The starting design is a 63-residue minibinder that lays two helices and an aspartate-rich connecting loop against its target, an archaeal NADP-dependent oxidoreductase domain-containing protein.

Target: MSEELSIDYIDVYSPNGESAINQWVSDILAGIEPKVDSKIYHWVHIRDADSAHRVLSNNGIKGRFQLCGRRAWTQQMVVDEIRRLWTRFENSINHSHTIDSLSEAPSPAAVQYSGERRRPDLAPLHNALVECGTDGWRPMTAMRVGLMECIAHSFEQIRS

Starting binder: VNFFDDDISEEQFEYLSRVFFFSPSVSVLVDDDDDDDISAAEAAAAYRNAYRALRLVYRLINQ

Predicted structure:
């Protein structure tokens, strides 16, 4: 009996999900300061996780894999990014953009690895994806893009 | 499938990306530190993801 394909999703978020990200988005839109702690996440968008699952499944890959994002995120840096994106969204609704409010901002810098960080070994997932003819495990949804989707979905629910 | 020809011009995409993502540059659409080696396929995926997000936001604001 062949082993089945099983992928453990770790720190996967979606725009309409129930992750910590979705709670932070909801809090910020409601004017509530999100509660954060020191836990490090390796966030990855559900679209990227499902894409990897589909590639492995379509190529008959079997076995158990762990999946998470490649870079570490502090909770505060994600909250700060949500707040920056919400300000832009809110200014567009209220037609209140200024020269300063439209200034460019770089994406948040990666968290420095200290060697104490606990992330799954992504090499098995990466290697399996390469064997399927891809560039390996390379999430393609930037946090900034995924967070804007989360904001939009939360805003739509509030407005209804 | 030509995603960009259906609904949004390149000029509109750059404008929306400036307003909502702080830059017209693809570099803000990628998180990895090795972004100087973005392949054509990766760039296309980044644009599709950004387009999806921007279309959703734009629809909510302009209904």
């Amino acid at each position: 009996m062949s082993e089945e394909l099983s992928i453990d999703y770790i720190d996967v978020y979606s725009p309409n999900g129930e992750s910590a990200i979705n709670q932070w988005v909801s809090d910020i839109l409601a004017g509530i300061e999100p509660k954060v702690d020191s836990k490090i996440y390796h966030w990855v968008h559900i679209r990227d996780a499902d894409s990897a699952h589909r590639v492995l499944s379509n190529n008959g890959i079997k076995g158990r894999f762990q999946l998470c994002g490649r870079r570490a995120w502090t909770q505060q840096m994600v909250v700060d990014e949500i707040r920056r994106l919400w300000t832009r969204f809110e200014n567009s609704i209220n037609h209140s953009h200024t020269i300063d409010s439209l200034s460019e901002a770089p994406s948040p810098a990666a968290v420095q690895y200290s060697g104490e960080r606990r992330r799954p070994d992504l090499a098995p997932l990466h290697n399996a994806l390469v064997e399927c003819g891809t560039d390996g495990w390379r999430p393609m949804t930037a946090m900034r893009v995924g967070l804007m989707e989360c904001i939009a979905h939360s805003f739509e629910q509030i407005r209804s | 499938v030509n995603f960009f020809d259906d609904d949004i011009s390149e000029e509109q995409f750059e404008y929306l990306s400036r307003v909502f993502f702080f830059s017209p540059s693809v570099s803000v659409l990628v998180d990895d530190d090795d972004d100087d080696d973005i392949s054509a396929a990766e760039a296309a995926a980044a644009y599709r993801n950004a387009y999806r997000a921007l279309r959703l936001v734009y629809r909510l604001i302009n209904q």

The binder's Phe20 and Phe21, on its first helix, and Val57 and Leu60, on its second, cover a hydrophobic surface around target Phe89 and Met148. The loop runs past target Arg70 and Ala142. All structures and binding effects described here are computed, and only experiments could confirm them.

With V19E + V30L, computed binding goes down sharply. In the starting design, binder Val19 hydrogen-bonds through its backbone to target Arg88, while Val30 in the loop only grazes target Ala142. The variant has no reliable placement, so neither change can be singled out.

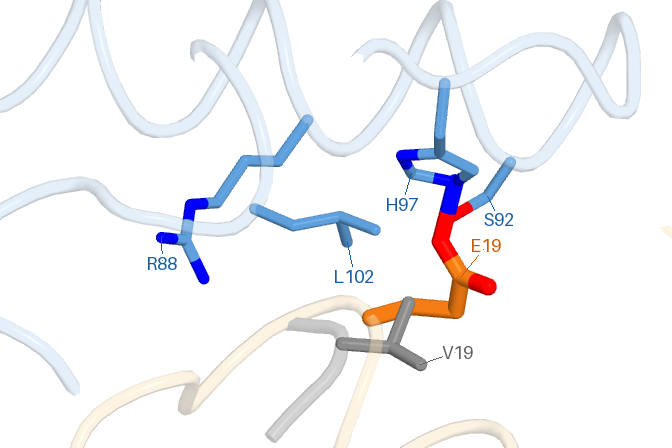
V19E near target Arg88 and Ser92, with the old side chain gray, the new one orange and target residues blue. The close-ups each come from a single predicted structure, whose polar contacts are dashed; only those that persist from model to model count as bonds in the text.

E42Q improves the modelled interface and becomes the current lead. On the second helix, binder Glu42 forms a salt bridge with target Arg138 but sits close to the like-charged target Asp135. Glutamine gives up the bridge and packs against Asp135 and Met140, so relief of repulsion may outweigh the loss here.

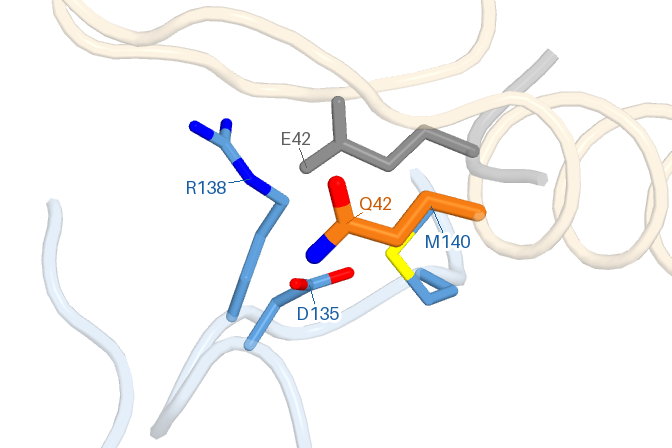
E42Q beside target Asp135, Arg138 and Met140.

A53V leaves computed binding about level and is not kept. Binder Ala53, on the second helix, touches target Glu149, and valine also reaches Val145 and Met148. The branched side chain fits, but its extra contacts bring no clear benefit.

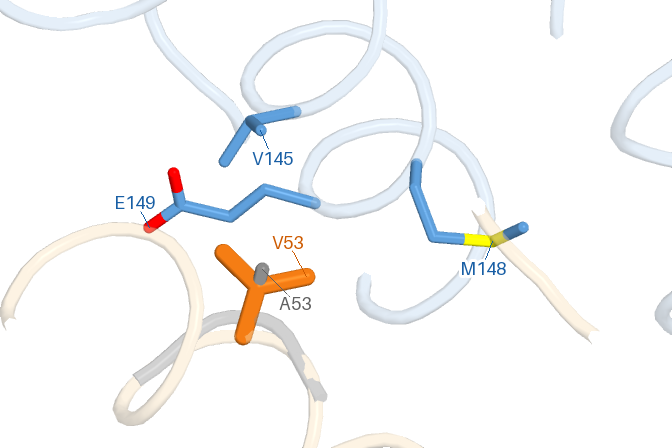
A53V facing target Val145, Met148 and Glu149.

The modelled interface deteriorates with R18W + F21W + D31P. Binder Trp18 finds no lasting partner, and Trp21 loses phenylalanine's contact with target Met148. In the loop, Pro31 shifts toward target Pro139 and Met140, abandoning aspartate's packing on Trp73 and its hydrogen bond to the Met143 backbone. Either loss could contribute.

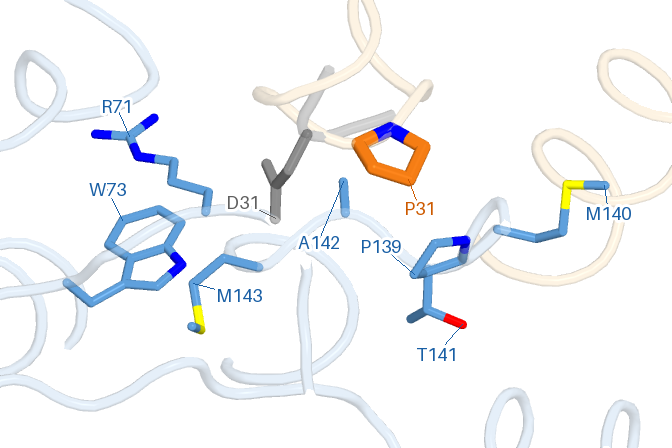
D31P among target Trp73, Met140, Ala142 and Met143.

A53P sends computed binding far down, and the binder has no dependable pose. Proline lacks the amide hydrogen that a helix needs. Since alanine and valine both fit here, disruption of the binder's second helix is the likely cause.

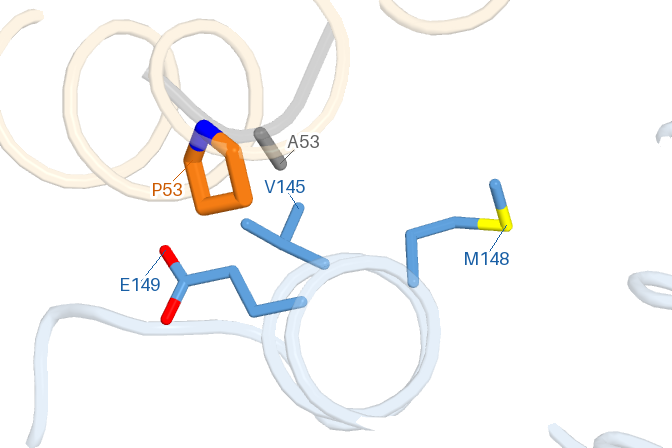
A53P laid onto the earlier design's pose, near target Val145, Met148 and Glu149.

For D36R + D37P + I38L, computed binding goes up, and this loop variant becomes the current lead. Binder Leu38 gains packing on target Met140, as does Val30, while Leu29 pairs its backbone with target Ala142. Arg36 trades aspartate's salt bridges to target Arg70 and Arg138 for like-charge proximity and a backbone hydrogen bond to Arg138. A better-seated loop may offset the charge penalty, though the three changes cannot be separated.

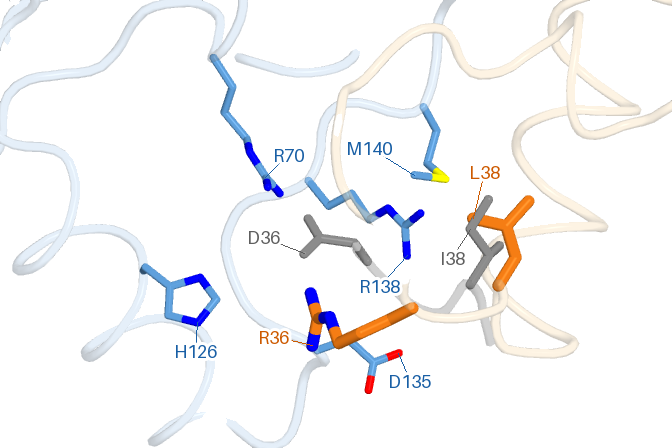
D36R and I38L near target Arg70, Arg138 and Met140.

D31I + S39R + A53N makes the modelled interface deteriorate severely, leaving no trustworthy pose. The changes remove binder Asp31's salt bridge to target Arg71 and its hydrogen bond to the Met143 backbone, along with binder Ser39's bond to target Asp135. They also put a poor helix former at position 53. Any of these could be responsible.

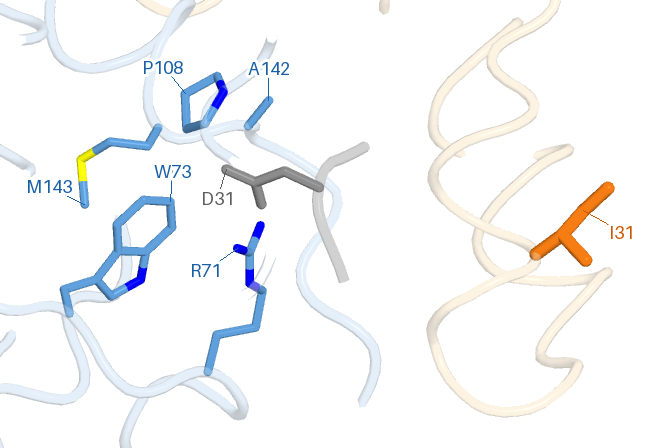
D31I laid onto the earlier design's pose, near target Arg71, Trp73 and Met143.

Computed binding goes down steeply with F20D + F21M. The two binder rings together cover target Phe89, Val145 and Met148. Asp20 offers hydrogen bonds to target Arg88 and Ser92 instead, while Met21 reaches Phe89 and Met148 but leaves Arg144 and Val145. Polar contacts appear to be poor compensation for burying this hydrophobic surface.

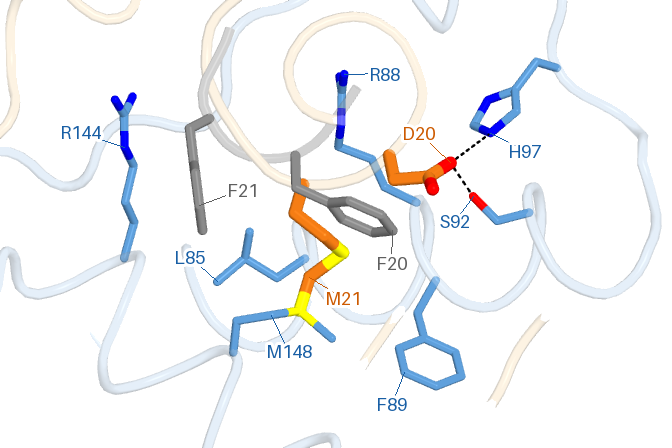
F20D and F21M near target Arg88, Phe89, Ser92 and Met148.

Under L29A + L56A + L60R, the modelled interface deteriorates. Binder Ala29 loses the backbone pairing with target Ala142, and Ala56 hardly reaches target Ala152. Arg60 gains a salt bridge to target Glu156 but also loses contact with Ala152. The new charge pair apparently cannot replace what the three leucines supply.

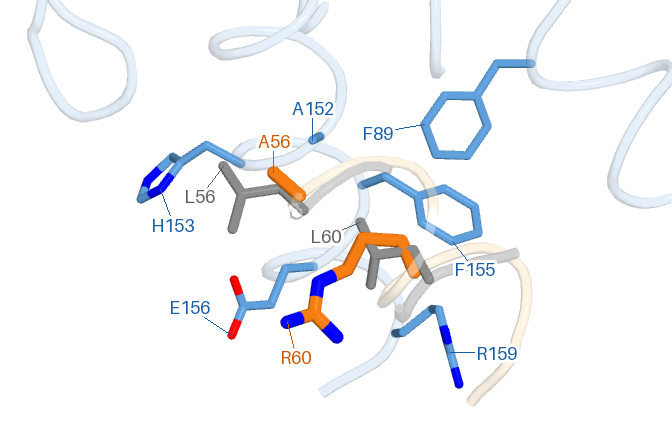
L60R and L56A near target Phe89, Ala152, Phe155 and Glu156.

F22G + A53V drives computed binding strongly up and becomes the current lead. Just past the first helix, binder Gly22 sheds phenylalanine's packing on target Arg88, Glu104 and Ala105. Val53 again reaches target Val145 and Met148, and binder Val28 gains a backbone hydrogen bond to target Arg144. Because A53V alone made little difference in an earlier background, glycine may help by letting the loop settle, but it is never tested alone.

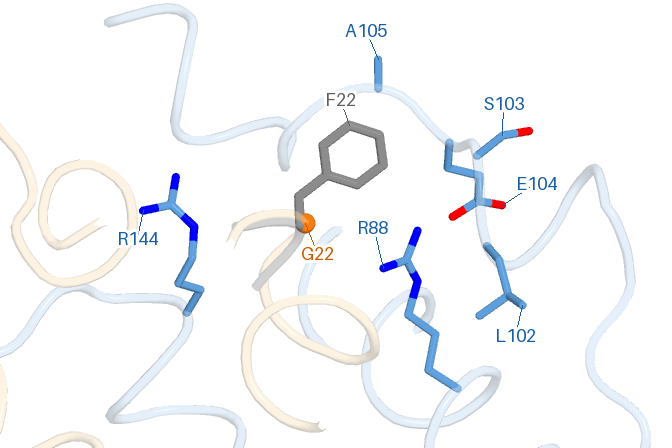
F22G near target Arg88, Glu104 and Ala105.

With V19Y + F21D + L29S, the modelled interface deteriorates markedly. Binder Tyr19 adds packing on target His97 and Leu102, but Asp21 gives up the ring's contacts with target Val145 and Met148. The backbone bonds from binder positions 28 and 29 also disappear. Losses at the centre probably outweigh the gains at the edge.

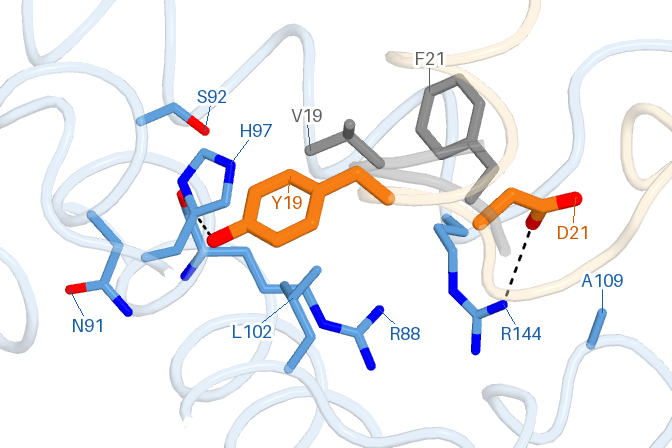
V19Y and F21D near target Arg88, His97, Leu102 and Arg144.

D33N has little effect on computed binding and is set aside. The binder loop loses Asp33's salt bridge to target Arg70, but the neighbouring Asp32 takes it over. The run of aspartates seems to provide some redundancy.

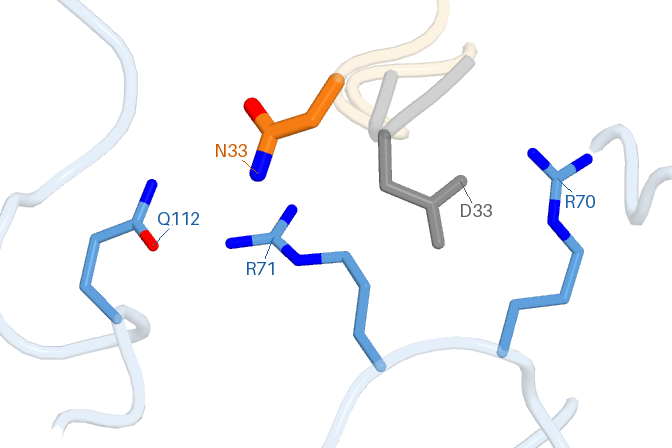
D33N near target Arg70, Arg71 and Gln112.

After D33Y + V57R + L60W, computed binding goes down heavily, and the pose is uncertain. Binder Val57 and Leu60 both pack on target Phe89, where a charge or a bulky indole may be hard to accommodate. Tyr33 also removes a salt bridge, although that loss was tolerated with asparagine.

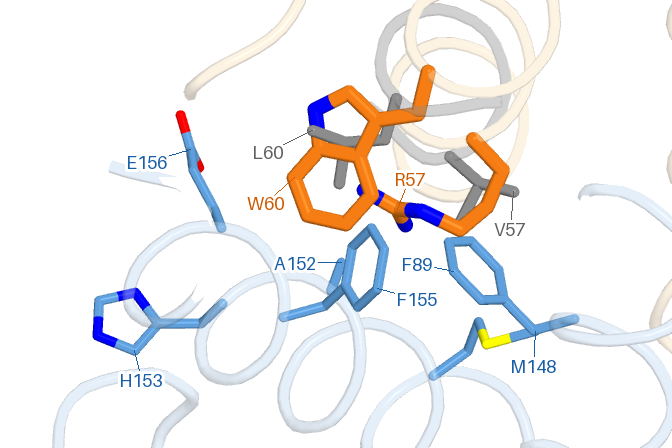
L60W and V57R near target Phe89, Met148 and Phe155.

The modelled interface holds steady with L29Y, which is not adopted. Binder Tyr29 keeps the backbone pairing with target Ala142 and adds packing on Val145. Large side chains may support this pairing, which lapses in the variants carrying alanine or serine here.

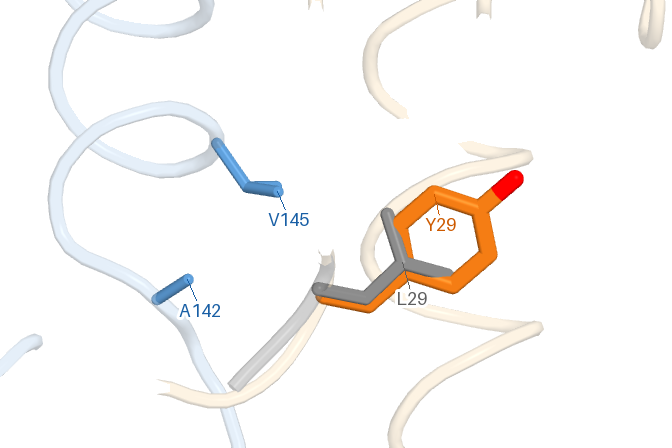
L29Y beside target Ala142 and Val145.

Q42E leaves computed binding essentially unchanged, so glutamine stays. Binder Glu42 regains both the salt bridge to target Arg138 and the unfavourable approach to Asp135. Glutamine's earlier advantage thus seems to depend on context, perhaps on the loop that has since changed.

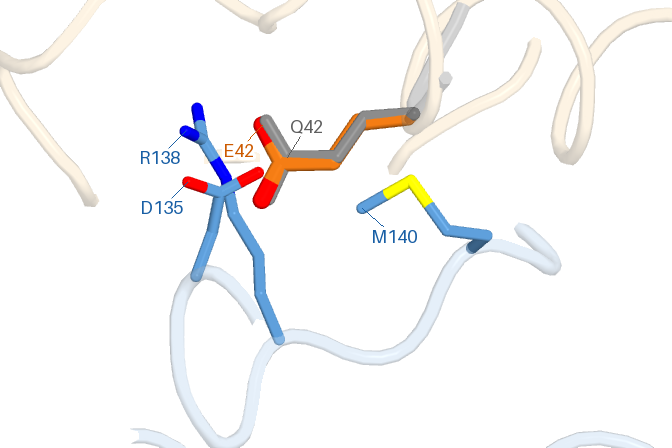
Q42E beside target Asp135, Arg138 and Met140.

R18K + A45R neither improves nor weakens the modelled interface appreciably, and the current lead stands. Binder position 18 has little contact with either side chain. On the second helix, Arg45 keeps alanine's packing on target Met140 and adds a salt bridge to target Asp48, with no net gain for the pair of changes.

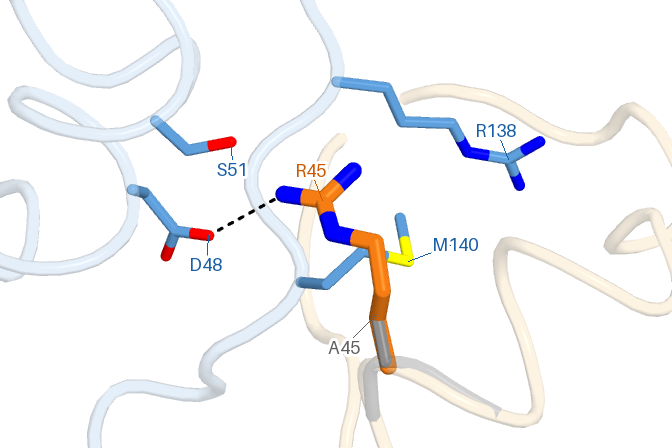
A45R near target Asp48 and Met140.

With N49M, computed binding goes down. From the second helix, binder Asn49 hydrogen-bonds to target Arg47, Thr141 and the Met140 backbone, whereas methionine merely rests against Arg47. This single change suggests that the site needs a polar group able to both donate and accept hydrogen bonds.

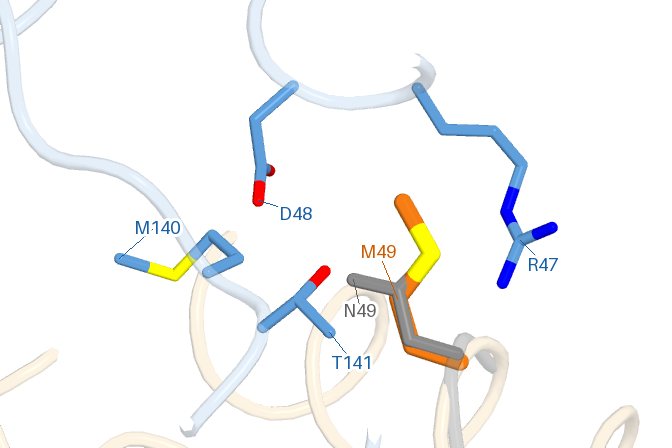
N49M near target Arg47, Met140 and Thr141.

The best design overall carries F22G + D36R + D37P + I38L + E42Q + A53V. Its computed binding is far above that of the start, and its interface is predicted with confidence.

Final binder: VNFFDDDISEEQFEYLSRVFFGSPSVSVLVDDDDDRPLSAAQAAAAYRNAYRVLRLVYRLINQ

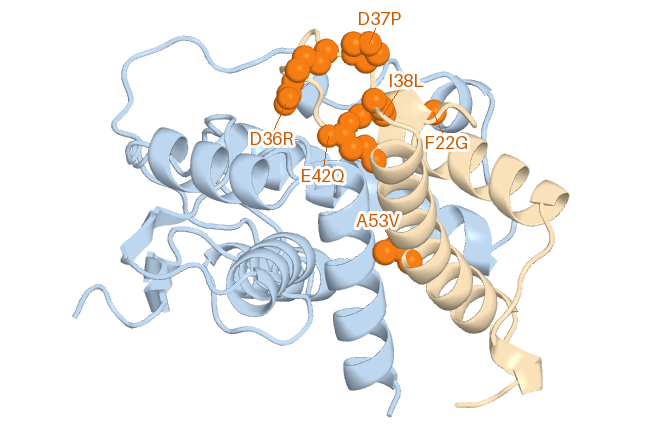
The final complex, with the target pale blue, the binder pale orange and side chains that differ from the start as orange spheres.

The predictions favor a binder that covers target Phe89, Val145, Met148 and Ala152 with hydrophobic side chains: phenylalanines at binder positions 20 and 21, valine at 57, and leucines at 56 and 60. Position 53 accepts alanine or valine, and the best design pairs valine there with glycine at 22. Most of this evidence comes from combined changes, so it describes a region better than any one residue.

Around that core, the predictions favor Asn49 for its hydrogen bonds and a binder loop that lies along target Met140 to Met143. That loop has a large residue at 29, aspartate at 31, leucine at 38, and further aspartates facing target Arg70 and Arg138. They disfavor proline within the second helix, charges on the hydrophobic face, and giving up core packing or hydrogen bonds for extra contacts at the rim.